Engineer: The target is the Elongation factor G-binding protein C-terminal treble-clef zinc-finger domain-containing protein from Micromonosporaceae.

Target sequence: MEPISEAGIRASFVNCSKGEAGRIKLPPDFRDTPWGDLDFYGFVDPSAPQRAVIVVPGGDAGPIGILLRKAESGRAGAGRSSMCQVCLTDHAAGGVSLFTAPLAGAAGRNGNSVGEYLCSDLACSLYLRGKRQPKLRLVRFEETLTVAEKIDRALLKLIAFTARVSRA

Starting binder: SSLAELIREARNNPAKERELRRKLFGASGGSSFRSFFRSTPDEDLEAALRYLKERYGMSEEDVARLLELAREYKKQQ

The two are predicted to dock like this:
């Protein structure tokens, strides 16, 4: 994806106030972000571990930022694998988290939200490219999709998620 | 090869259209696609397909055909 500035990220949010956007702390390695390997930019706020962000490319409309609440992954079933529902990477316990987004506008103010199970580090693009390995090395049924097709599937799911958040 | 390339090839090629249907709706290896299409409202799916249209140079007919395929799949369930 194209690089996004800090100001661009803070201006991209559809589901929070300008004050909330201003309080988000970017990762300390933000300047080293490997934009060419990313299909979306995701991070957990280093100062607030339950606050997370994804920034999804919106084409000609520009980037779409979503503020997320990161729920702690359960410890039930030690050694139990969990699967990211966007990129389908299998992880050991703690590797997948529920992230919830308040809906934009009045629906979100009324407490309505949408959730998705994602890689806890939001690094789906790196797992898809083999540039990061999950801690669990599970031999799984191989899909017939190419890497490029898997990336398209992940983007399809993410953009549908951003549309649901924004449609409110 | 991308999904968008397969969509364009399927426009005038029945064998490619069968391959596309297997990848989107087939039982083997594609269950997360099927689950996604089943549970996703048409409005949200259309928004996602329009992003892929712009990114990969798909036509409005390609988007409309994919939406129609998804509706057919939902009716079979």

Analyst: All structures and outcomes here are computed predictions, untested by experiment.

Engineer: Binder Tyr56, in helix 4, lies against target Asp152 and hydrogen-bonds to it. What does Tyr56→Phe do?

Analyst: It is predicted to impair binding greatly, and the mutant cannot be placed reliably on the target. Phenylalanine lacks only the hydroxyl, so the bond to the carboxylate probably matters.

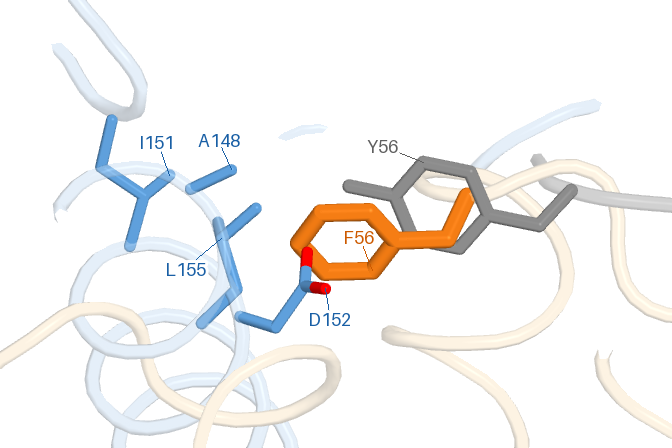
Tyr56→Phe laid onto the earlier pose near Asp152, with the old side chain gray, the new one orange and target residues blue. Only one of the repeated predictions is pictured each time, with dashes for its possible hydrogen bonds; the text follows the consensus of the predictions, so the two can differ.

Engineer: What about Ser2→Asn with Tyr51→Phe? Binder Ser2, in the opening loop, grazes target Ala148, Glu149 and Asp152. Tyr51, in helix 4, rests on target Pro57, Gly58, Leu155 and Ile159.

Analyst: The pair is predicted to improve binding and becomes the working design. Both positions keep their contacts. Phenylalanine may suit that largely nonpolar patch, but neither mutation can be credited alone.

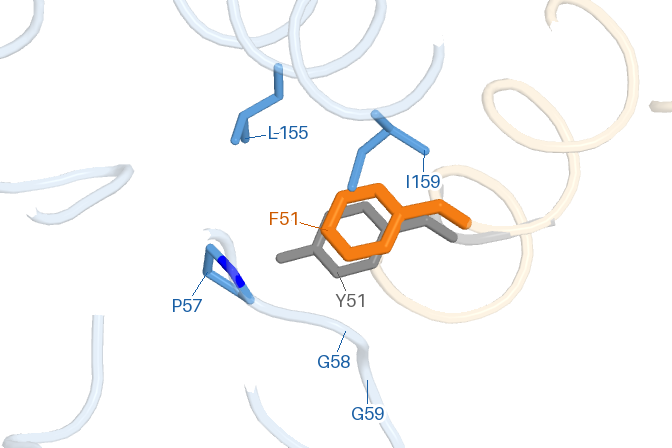
Tyr51→Phe with target Pro57, Gly58, Leu155 and Ile159.

Engineer: And Phe36→Leu with Asp44→Tyr? Binder Phe36, in helix 3, meets target Leu156 and Lys157. Asp44, in helix 4, touches target Ala160 and Arg164 and forms a salt bridge with Arg167.

Analyst: This mutant is predicted to impair binding severely, and it docks differently. Leu36 meets target Asp152 and Leu156, while Tyr44 meets Lys157 and Ala160. Losing the ring, the salt bridge or both could be responsible.

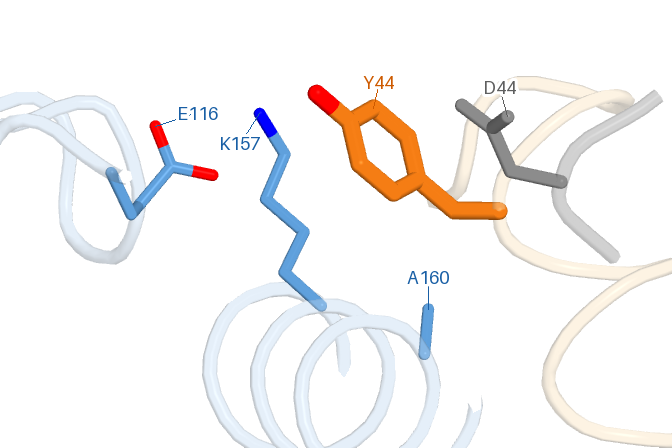
Asp44→Tyr near target Lys157 and Ala160, with the old binder laid onto the new pose.

Engineer: Suppose that same ring, beside target Leu156 and Lys157, changes through Phe36→Tyr alone?

Analyst: That is predicted to impair binding sharply. Tyr36 keeps those neighbors, reaches target Ala160 and hydrogen-bonds to the Leu156 backbone. However, binder Ser31 and Ser32 lose backbone bonds to the target, and Phe33 leaves target Glu149. Accommodating the hydroxyl may shift this whole stretch.

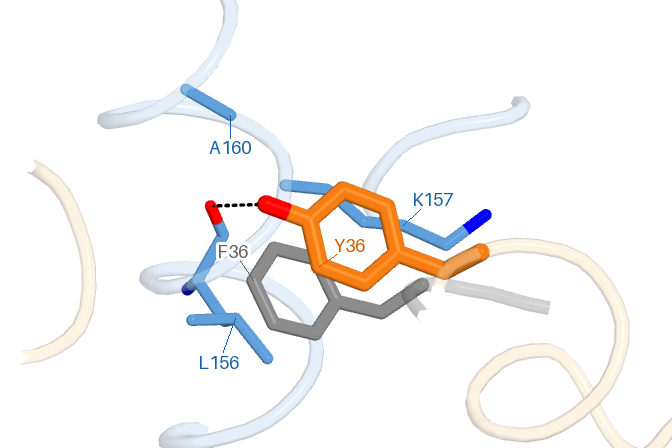
Phe36→Tyr with target Leu156, Lys157 and Ala160.

Engineer: Binder Ser31, in a loop, makes a backbone hydrogen bond to target Thr144. How does Ser31→Arg fare?

Analyst: It is predicted to improve binding, so it joins Asn2 and Phe51 in the working design. Arg31 forms a salt bridge with target Asp90, lies against Phe141 and hydrogen-bonds to the Leu88 backbone. Its own backbone bonds to target Arg153, as binder Gly30 did before. A long, positive side chain plausibly fits here, though that does not show the gain depends on these contacts.

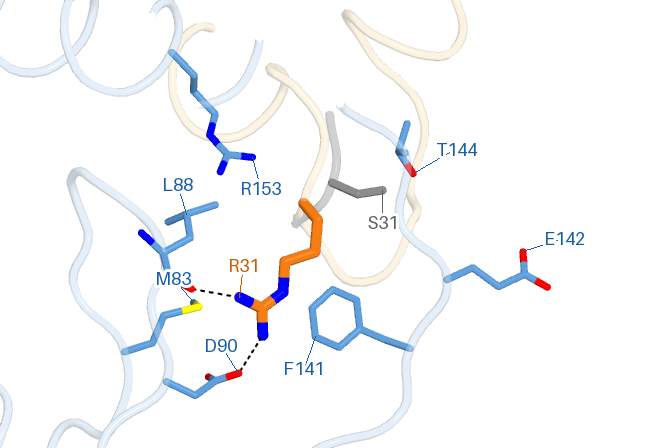
Ser31→Arg with target Leu88, Asp90, Phe141, Thr144 and Arg153.

Engineer: Binder Phe33, in helix 3, spans target Leu145, Glu149, Asp152, Arg153 and Leu156. What happens with Phe33→Met?

Analyst: The mutation is predicted to impair binding heavily. Met33 retains only Leu145 and Arg153, and binder Leu6 loses touch with target Glu149. A slim, flexible chain probably cannot fill the space of a broad ring.

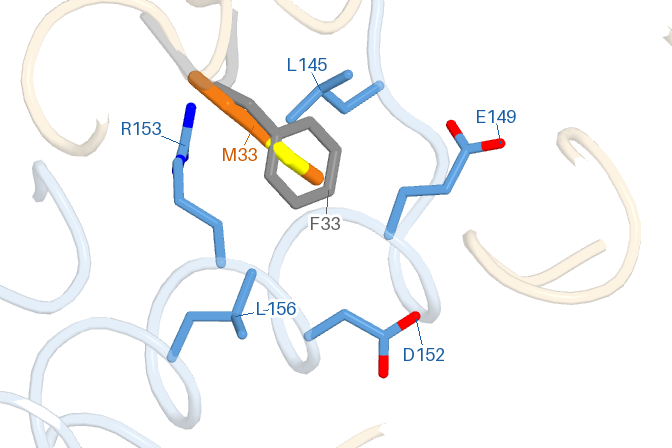
Phe33→Met with target Leu145, Glu149, Asp152, Arg153 and Leu156.

Engineer: How about Ser32→Gly with Gln76→Ser? The backbone of binder loop residue Ser32 bonds to target Arg153, while Gln76, in helix 5, has no lasting target contact.

Analyst: Together they are predicted to impair binding. Gly32 keeps the bond, and Ser76 stays clear of the target. Binder Arg31 gains contact with target Met83 and Leu88 but loses its backbone bond to Arg153. Glycine may loosen the loop, although the mutations are not separated.

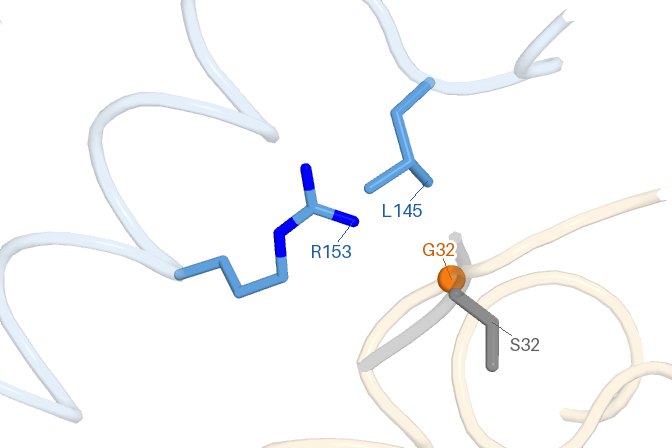
Ser32→Gly with target Leu145 and Arg153.

Engineer: Take Arg31→Leu with Phe36→Leu. Binder Arg31 engages target Leu88, Asp90, Phe141 and Arg153, and Phe36 touches Leu156 and Lys157.

Analyst: These are predicted to impair binding greatly. The binder sits differently, with Leu31 on target Ala148 and Asp152, and Leu36 on Asp152 and Leu156. Both mutants containing Leu36 change pose, which casts suspicion on it without isolating it.

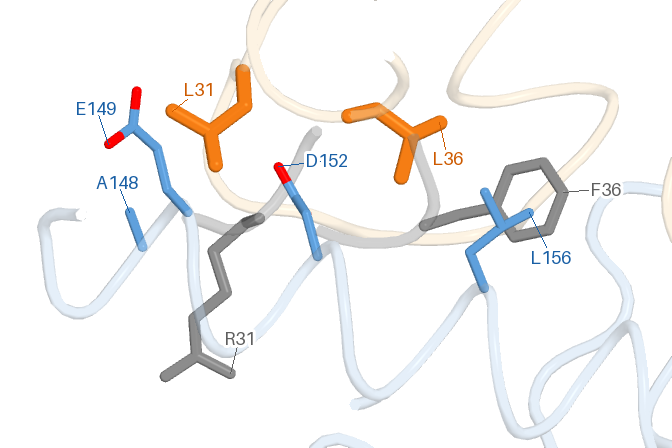
Arg31→Leu and Phe36→Leu near target Ala148, Asp152 and Leu156, with the old binder laid onto the new pose.

Engineer: Binder Ser28, in the loop, hydrogen-bonds to target Thr144. What of Ser28→Arg?

Analyst: Predicted binding is about unchanged, and the working design keeps serine. Arg28 finds no stable partner on the target, so the original bond seems dispensable.

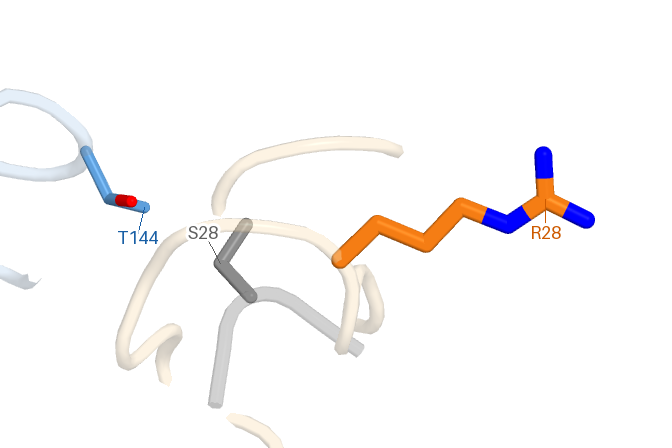
Ser28→Arg with target Thr144.

Engineer: Binder Ser35, in helix 3, hydrogen-bonds to target Lys157. What does Ser35→Leu give?

Analyst: It is predicted to impair binding severely, leaving no dependable docking arrangement. Leucine cannot accept the lysine's hydrogen bond, and its bulk may crowd the site.

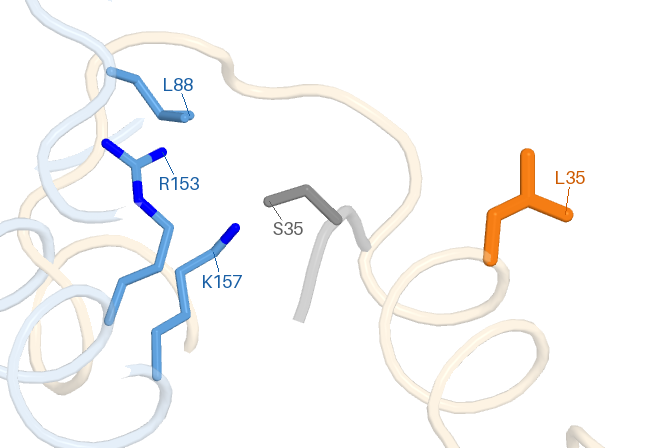
Ser35→Leu laid onto the earlier pose near target Leu88, Arg153 and Lys157.

Engineer: And Ser28→Ile with Phe33→Ile? Binder Ser28 bonds to target Thr144, and Phe33 covers Leu145, Glu149, Asp152, Arg153 and Leu156.

Analyst: The combination is predicted to impair binding drastically, and its placement is uncertain. Losing the ring is the likelier cause, since position 28 tolerates arginine while position 33 suffers with methionine. Ile28 could still contribute.

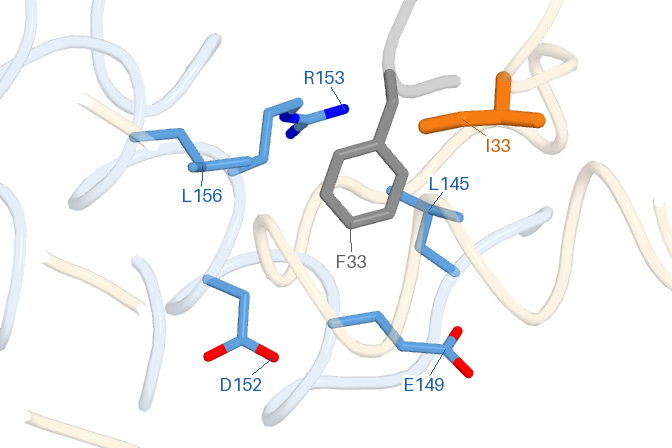
Phe33→Ile laid onto the earlier pose near target Leu145, Glu149, Asp152, Arg153 and Leu156.

Engineer: Binder Lys23, in helix 2, runs along target Thr144, Leu145 and Glu149, forming a salt bridge with the glutamate. What about Lys23→Met?

Analyst: That is predicted to impair binding strongly. Met23 still touches Leu145 and Glu149, but the salt bridge goes. So do hydrogen bonds from binder Ser1 to target Thr146 and Glu149, and from binder Leu3 to target Asp152. The charge pair may help seat the binder's N-terminus.

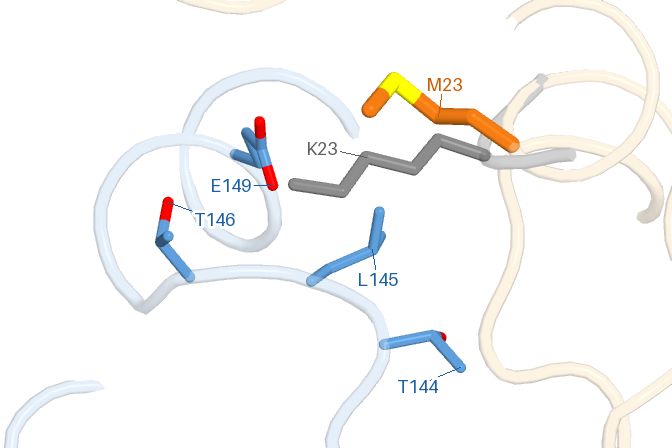
Lys23→Met with target Thr144, Leu145, Thr146 and Glu149.

Engineer: And if that lysine, paired with target Glu149, gives way to a ring in Lys23→Phe?

Analyst: This too is predicted to impair binding greatly. Phe23 touches target Leu145 and Glu149, and the same N-terminal bonds vanish, although binder Asn2 gains one to Glu149. Nonpolar contact apparently cannot replace the charge.

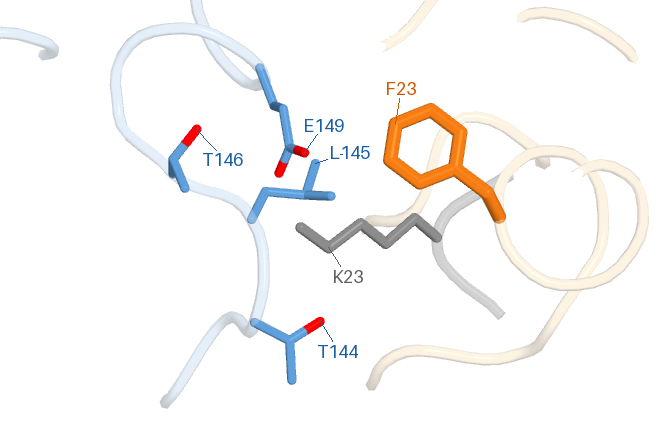
Lys23→Phe with target Thr144, Leu145, Thr146 and Glu149.

Engineer: Binder Leu49, in helix 4, only brushes target Leu156. How does Leu49→Tyr do?

Analyst: It is predicted to impair binding. Tyr49 makes fuller contact with Leu156, but binder Ala48 loses target Ile159. The larger side chain may nudge the helix out of place.

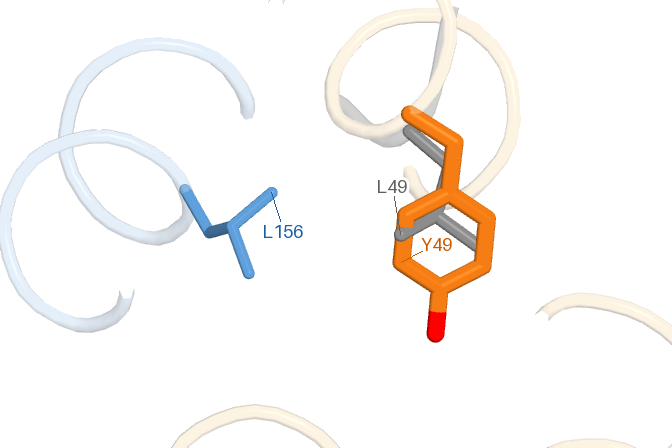
Leu49→Tyr with target Leu156.

Engineer: Binder Arg31 pairs with target Asp90 and contacts Leu88, Phe141 and Arg153. What follows from Arg31→Gly?

Analyst: Binding is predicted to stay about the same, and the working design keeps arginine. The backbones of binder Gly31 and Gly30 bond to target Thr144 and Arg153 respectively, as they do with serine at 31. Arginine's side-chain contacts thus seem optional, and the contacts do not explain why glycine matches it when serine falls short.

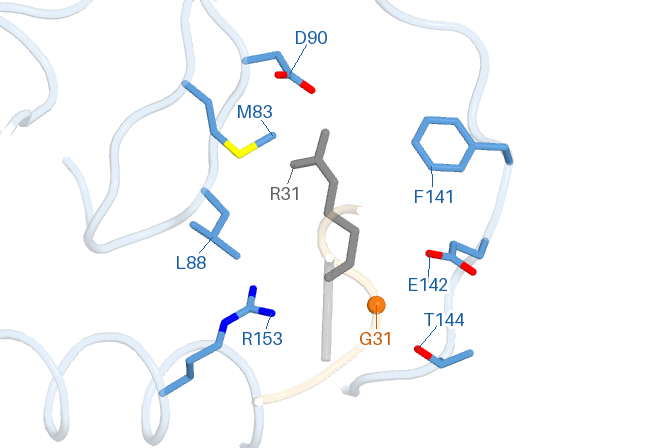
Arg31→Gly with target Leu88, Asp90, Phe141, Thr144 and Arg153.

Engineer: Which design comes out best overall?

Analyst: The one carrying Ser2→Asn, Ser31→Arg and Tyr51→Phe. It is predicted to improve binding greatly over the start, with a confidently modelled interface.

Final binder: SNLAELIREARNNPAKERELRRKLFGASGGRSFRSFFRSTPDEDLEAALRFLKERYGMSEEDVARLLELAREYKKQQ

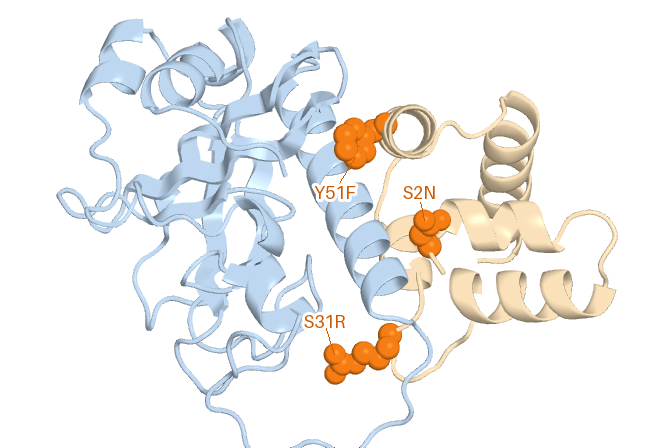
The final complex, with the target pale blue, the binder pale orange and side chains that differ from the start as orange spheres.

Engineer: What does this target want from a binder?

Analyst: The predictions favor a close fit along the target helix bearing Glu149 through Arg164. Keep phenylalanine at binder positions 33 and 36, around target Leu156. Give the target's charged groups partners: binder Lys23 for Glu149, the Tyr56 hydroxyl for Asp152 and small, polar Ser35 for Lys157.

Binder Phe51 covers the nonpolar patch at target Leu155 and Ile159, while Glu43 and Asp44 pair with target Arg167, though their separate contributions are unknown. The loop is more forgiving, accepting arginine or glycine at 31 and serine or arginine at 28.

The predictions argue against nonpolar replacements at 23, 35 and 56, giving up the ring at 33, and tyrosine at 36 or 49. A new contact can come at the cost of the fit around it.